The chemical problem at this site was that one small protein had to suit two kinds of surface: greasy side chains on the target's strands, which favor close nonpolar packing, and nearby polar side chains and backbone groups, which need hydrogen-bond partners once water is displaced. The target was a nuclear transport factor 2 family protein from an unclassified Roseovarius, and the binder was an 87-residue helical minibinder. All structures and binding outcomes here were computed by a predictive model, not measured.

Target sequence: MSEDDFTEDMLNDMLSAFNEHDLDRVMSYFAEDAVMIAPAGNNQAGTPIKGREAIASAFSNRFSQQPDVAWNEAVSFLSGNRAYTSWRVQTPSAGIDIKGCDVWTFRNGKVVEKDVYYKG

Starting binder: SLEEVREKYREILAGRREAVANSEKQLEKEDTEEARAQLRILKKIREILARLGEAVERGGEGDLEEAERLAEEVRRRFIRLLMEFAV

The predicted pose of the binder on its target:
């Protein structure tokens, strides 16, 4: 069980992949049945995006719409099958500079849930 | 100097225009109400950017104060897009 844990090195590589906009490398860490809970929409609990393909499409759209987006100043800690990453997401072209965080859940060395929060 | 401020807003304008174009290119591929809502916001941003461009080209002190206000309005609308629609 613990031998299949998501490691700090894997988390750091995935975060690097996000900043490189390397969609294939990002998605290599996601389980087929993963869920991302987006902060947007009219749902107070967030909006679930279910399945690896839907999540990949959402990230692809973000990278295409904001080719200069970066998650800077990332700080993470892991505990068991959970992790927390805080960051400062910046898209200089759009004037976006907002702090936020992800709460991760892992299973068998893969992301099964990414729960996204923005400040403000 | 006034010219330094003018150049600052010229650069901001260029970045904002590129951000609008990138988003529109992606969203125009989608046939969803969420994409149409985002496109409506982007259209308003484009209209504001046209006014910002005119103010930058005039380049007087009052014009550059207007450019600052318009740039901030554009920024707020991009934040709205992020908060309402992004992942």

Each candidate was made from, and compared with, the best design so far, called the template. Swaps were always in the binder and came in pairs, so explanations for their effects are inferences.

## Candidate 1: positions 27 and 79

Glutamine went in place of Leu27, which lay against target Gln65 from helix 1, and threonine in place of Ile79, which met target Ile98 from helix 3. The prediction was a much worse binder, with no reliable docked arrangement. Both swaps made nonpolar contacts more polar, which may have made burial less favorable.

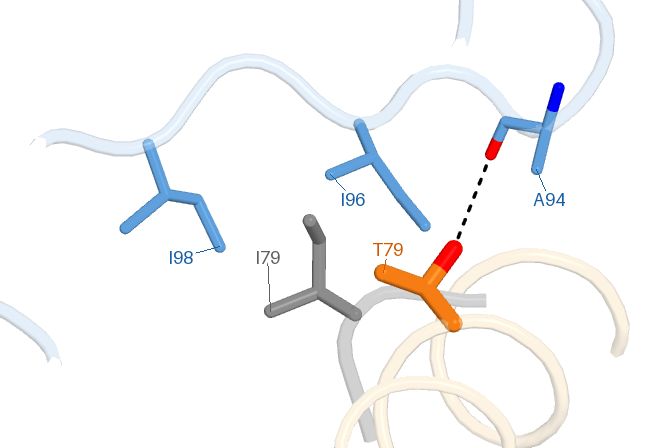
Threonine in place of Ile79 near target Ala94, Ile96 and Ile98, with the old side chain gray, the new one orange and target residues blue. Here and below, any dashes link polar atoms that lie close in one sampled model; some don't hold up in repeat predictions, and the text doesn't count them.

## Candidate 2: positions 30 and 85

This candidate had proline in place of Glu30, a loop residue hydrogen-bonded to target Asn61, and arginine in place of Phe85, which grazed target Ala40. Predicted binding went sharply downward. Neither newcomer held a consistent contact, and binder Gln26 and Leu27 lost packing against target Ser64 and Gln65. Proline could not reproduce glutamate's hydrogen bond and may have reshaped the loop.

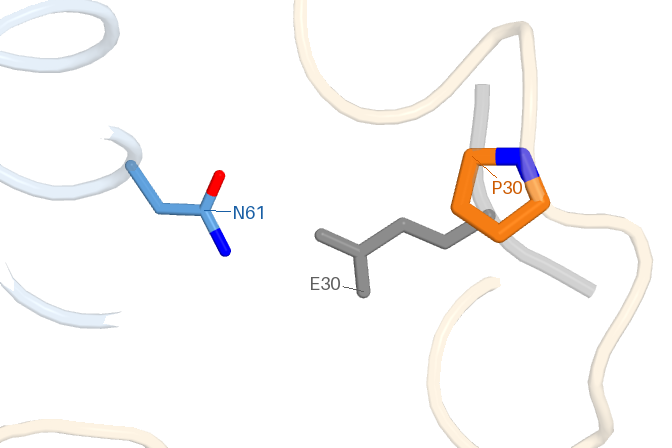
Proline in place of Glu30, with target Asn61.

## Candidate 3: positions 15 and 83

Threonine went in place of Gly15, which brushed target Ser93, and phenylalanine in place of Met83, which rested on target Ile98 and Tyr118. The swaps rendered the binder less potent in the model. Both positions kept their partners, and binder Asn22 gained hydrogen bonds to target backbone. However, binder Arg16 lost its backbone bond to target Ser93, and Ala19 left target Ala94. The added bulk may have shifted helix 1.

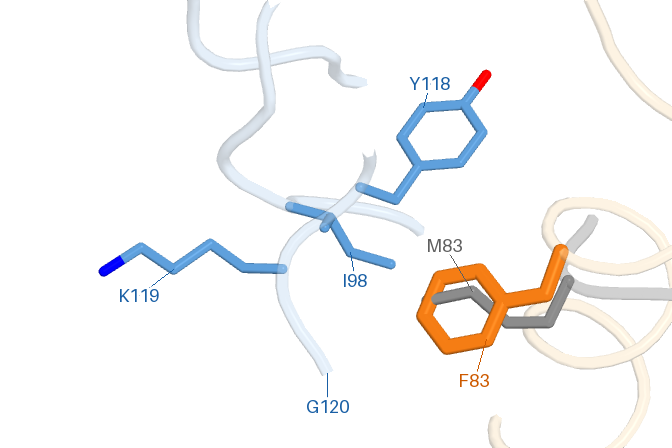
Phenylalanine in place of Met83, with target Ile98 and Tyr118.

## Candidate 4: positions 23 and 85

Here arginine stood in place of Ser23, which sat against target Gln65, and lysine in place of Phe85, at the edge of target Ala40. This was a large predicted regression from the template. The model could not place the binder with confidence. Arginine may have crowded a spot that suited little serine, though the loss of Phe85 could also have mattered.

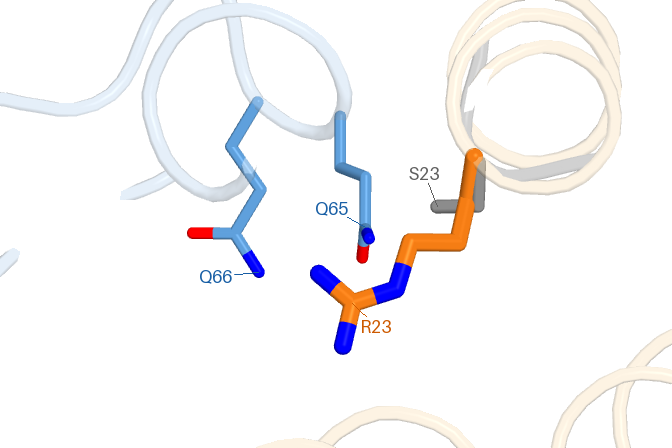
Arginine in place of Ser23, overlaid on the template's pose, with target Gln65 and Gln66.

## Candidate 5: positions 78 and 83

The swaps were proline in place of Phe78, which covered target Ala94 and Ile96, and leucine in place of Met83, the neighbor of target Ile98 and Tyr118. Computed binding decreased steeply, and no dependable pose emerged. Proline was the likelier cause, since it removed a broad nonpolar face and lacks the backbone NH needed within a helix.

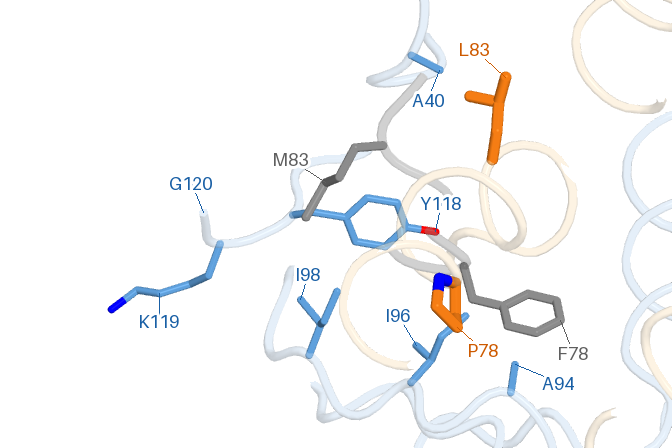
Proline in place of Phe78 and leucine in place of Met83, overlaid on the template's pose, with target Ala94, Ile96, Ile98 and Tyr118.

## Candidate 6: positions 78 and 84

Alanine went in place of Phe78, the ring over target Ala94 and Ile96, and aspartate in place of Glu84, whose backbone bonded to that of target Gly41. The model indicated a far poorer binder and left its docking uncertain. Alanine suits helices, so missing nonpolar bulk was a plausible problem, although aspartate might also have frayed the end of helix 3.

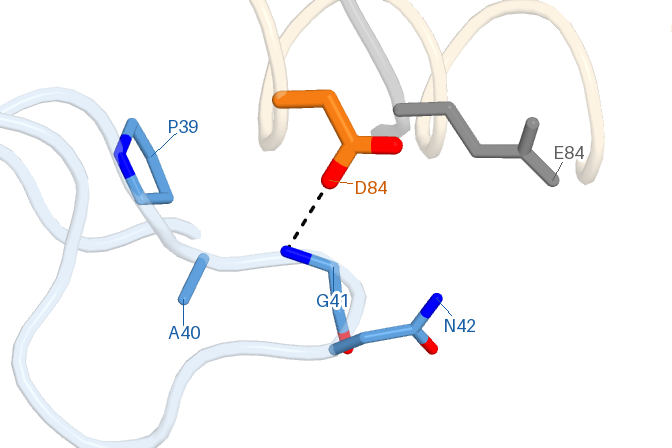
Aspartate in place of Glu84, with target Pro39, Ala40, Gly41 and Asn42.

## Candidate 7: positions 16 and 23

This pair put alanine in place of Arg16 and threonine in place of Ser23. Arg16 had hydrogen-bonded to the backbone of target Pro92 and Ser93 and leaned on Ala94, while Ser23 touched target Gln65. Expected binding moved strongly downward, with no convincing complex. Alanine had no side-chain donors for those backbone carbonyls, and threonine's branching may have fitted helix 1 poorly.

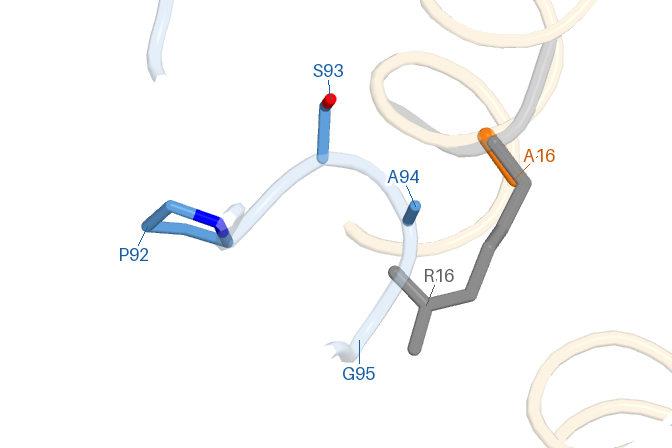
Alanine in place of Arg16, overlaid on the template's pose, with target Pro92, Ser93 and Ala94.

## Candidate 8: positions 19 and 82

Methionine went in place of Ala19, tucked against target Ser93 and Ala94, and aspartate in place of Leu82, which contacted target Ile96 and Tyr118. Together they made the binder much less potent by prediction. No trustworthy binding geometry was found. Burying a carboxylate against nonpolar surface is costly, and methionine may have been too long for alanine's space.

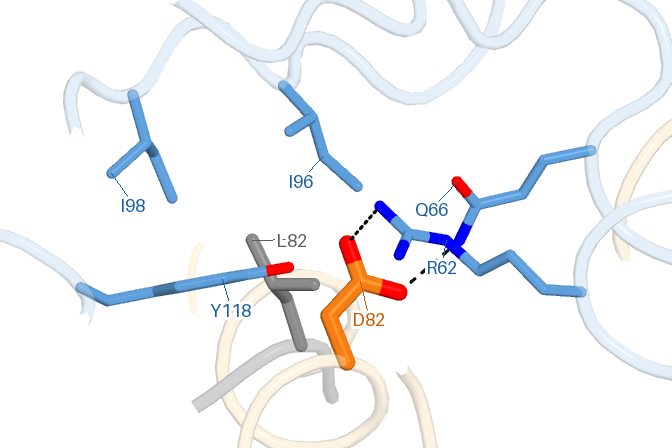
Aspartate in place of Leu82, with target Arg62, Ile96, Ile98 and Tyr118.

## Candidate 9: positions 22 and 79

The candidate carried tyrosine in place of Asn22, which met target Gln65 and Pro67, and lysine in place of Ile79, the partner of target Ile98. It fell far behind the template in the calculation, and its placement was unresolved. Lysine, like threonine earlier, brought polarity to a greasy contact, while tyrosine may have been too bulky.

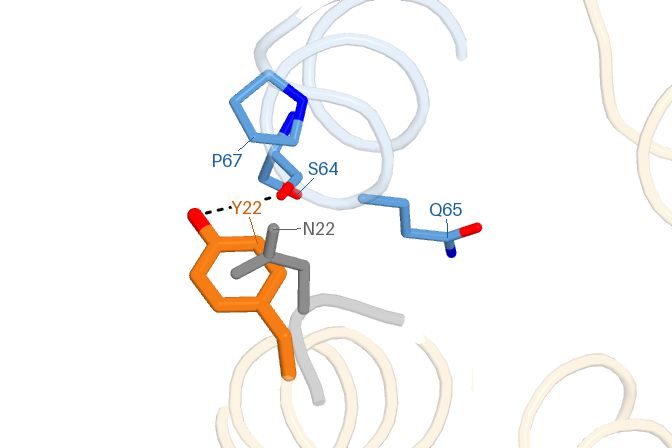
Tyrosine in place of Asn22, with target Ser64, Gln65 and Pro67.

## Candidate 10: positions 16 and 78

Leucine went in place of Arg16, the donor to the backbone of target Pro92 and Ser93, and tyrosine in place of Phe78, over target Ala94 and Ile96. A large decrease in binding was predicted. Tyr78 kept the ring's contacts, but Leu16 only skimmed the target, and other helix 1 contacts disappeared despite added packing from helix 3. That pointed toward arginine's lost hydrogen bonds, without clearing tyrosine.

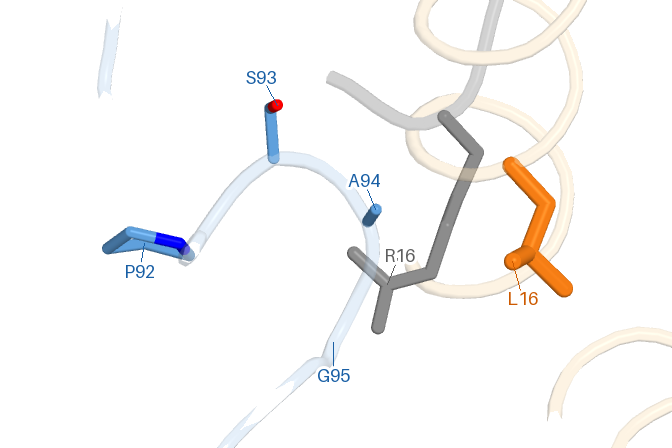
Leucine in place of Arg16, with target Pro92, Ser93 and Ala94.

## Candidate 11: positions 79 and 86

Valine went in place of Ile79, against target Ile98, and glycine in place of Ala86, a tail residue lightly touching target Ala38, Pro39 and Ala40. This was predicted to be a better binder, and it became the template with both swaps. The new residues kept the same partners, and binder Leu27 lost its contact with target Gln65, so the contacts did not explain the gain. Valine preserved nonpolar character, and glycine perhaps let the tail relax.

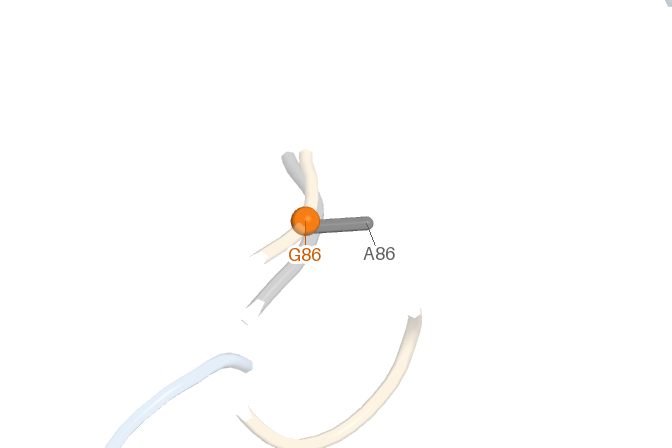
Glycine in place of Ala86, with no target residue close enough to draw.

## Candidate 12: positions 19 and 84

The swaps were glycine in place of Ala19, against target Ser93 and Ala94, and lysine in place of Glu84, backbone-bonded to target Gly41. Modelled binding headed steeply downward. Lys84 kept the backbone bond, but Gly19 merely grazed target Gln65, and binder Arg16 lost its backbone bond to target Ser93. Alanine's methyl probably helped seat and stiffen helix 1.

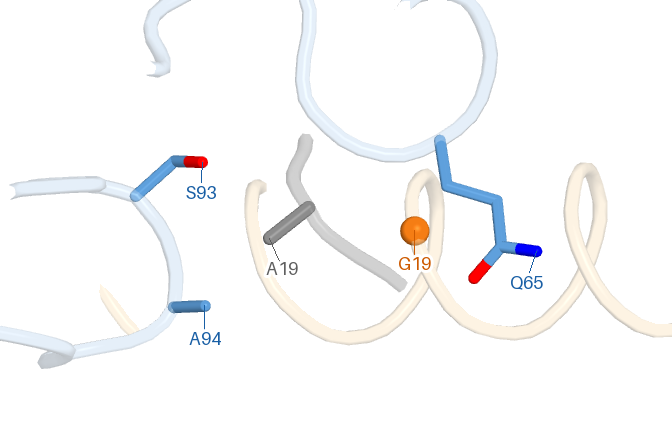
Glycine in place of Ala19, with target Gln65, Ser93 and Ala94.

## Candidate 13: positions 16 and 84

Methionine went in place of both Arg16, bonded to target Pro92 and Ser93, and Glu84, bonded to target Gly41. The pair left the binder far less potent in the prediction. Both methionines made only glancing contact, and new hydrogen bonds from binder Asn22 did not compensate. Like alanine and leucine, methionine lacked arginine's side-chain donors, a plausible shared cause.

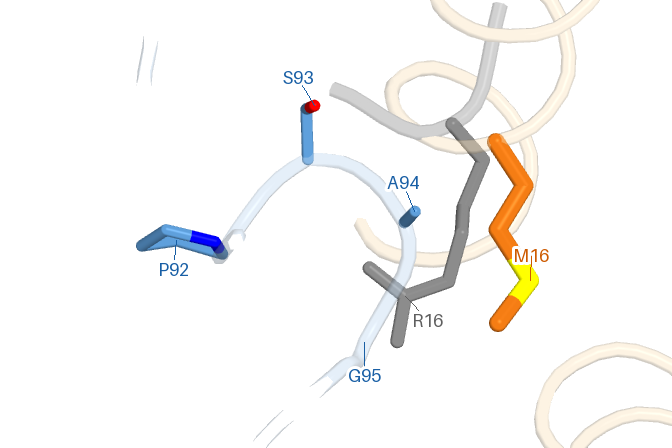
Methionine in place of Arg16, with target Pro92, Ser93 and Ala94.

## Candidate 14: positions 75 and 85

Asparagine went in place of Arg75, which lay on target Gly95, and tryptophan in place of Phe85, which scarcely reached target Ala40. The computed result was a major step back from the template. Asn75 still met Gly95, and Trp85 spread over target Asn61, Arg62, Gln65 and Gln66. Yet binder Arg16 lost its backbone bond to target Ser93, and binder Asn22 lost packing. Accommodating the large ring may have displaced helix 1.

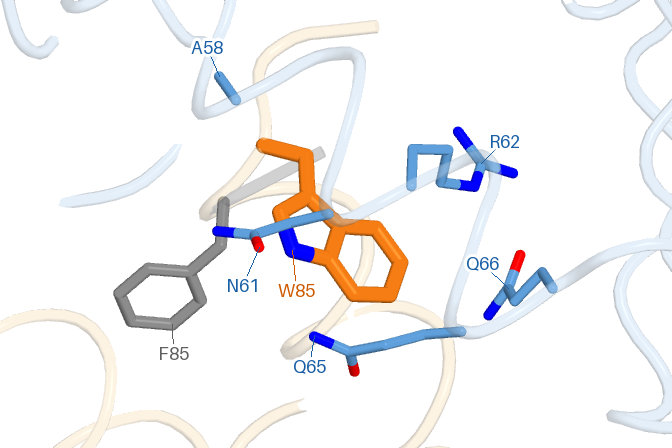
Tryptophan in place of Phe85, with the old binder overlaid on the new pose, beside target Asn61, Arg62, Gln65 and Gln66.

## Candidate 15: positions 83 and 87

Isoleucine went in place of Met83, on target Ile98 and Tyr118, and glycine in place of Val87, which contacted target Met36 and Ala58 and bonded through its backbone to Tyr118. Predicted binding decreased greatly. Ile83 moved to target Pro39, Gly87 bonded to target Lys114 instead, and binder Glu84 lost its bond to target Gly41. Without valine's side chain, the tail apparently lost its nonpolar anchor.

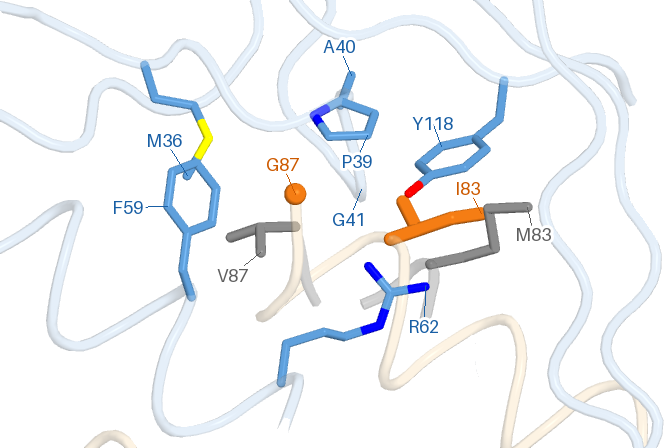
Isoleucine in place of Met83 and glycine in place of Val87, with target Met36, Pro39, Phe59 and Tyr118.

## Candidate 16: positions 83 and 86

Leucine went in place of both Met83, on target Ile98 and Tyr118, and Gly86, which skimmed target Ala38, Pro39 and Ala40. The model favored this as a better binder, and both swaps were kept. Leu83 retained only Tyr118, while Leu86 packed against target Arg62 and Gln65, probably using their side-chain carbons. Target Gln65 also gained hydrogen bonds from binder Ser23 and Gln38 and regained Leu27, though binder Gln26 left target Asn61. The fuller enclosure of Gln65 plausibly helped, and leucine's acceptance at 83 supported suspecting proline in candidate 5.

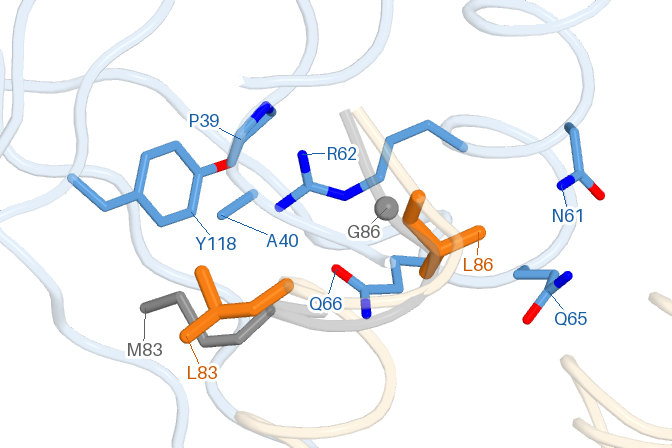
Leucine in place of Met83 and Gly86, with target Arg62, Gln65 and Tyr118.

## What the target wanted

Candidate 16 was the best design overall, carrying Val79, Leu83 and Leu86. It had a confidently modelled interface and was predicted to bind far better than the start.

Final binder: SLEEVREKYREILAGRREAVANSEKQLEKEDTEEARAQLRILKKIREILARLGEAVERGGEGDLEEAERLAEEVRRRFVRLLLEFLV

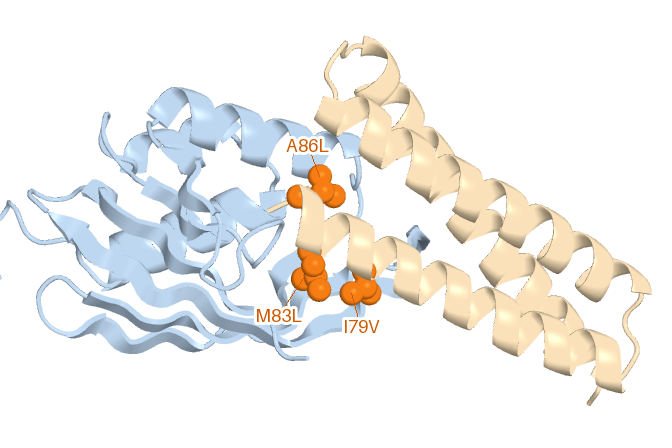
The whole final complex, with the target pale blue, the binder pale orange and side chains that differ from the start as orange spheres.

On the binder's helix 1, the predictions favored Arg16 donating hydrogen bonds to the backbone of target Pro92 and Ser93, with small Ala19 alongside. Target Gln65 was best served by mixed company: hydrogen bonds from binder Ser23 and Gln38, and packing from Gln26, Leu27 and Leu86.

On helix 3 and the tail, they favored nonpolar side chains: binder Phe78 on target Ala94 and Ile96, Val79 on Ile98, Leu82 on Ile96 and Tyr118, and Leu83 on Tyr118. Binder Val87 fitted against target Met36, Ala58 and Phe59.

With the caveat that no swap was tested alone, the predictions argued against polar residues at binder positions 79 and 82, proline within helix 3, extra bulk at 19, 22 or 23, glycine at 19 or 87, and replacing Arg16, Phe78 or even the lightly contacting Phe85. New contacts were not enough when they came at the expense of the hold around target Ser93.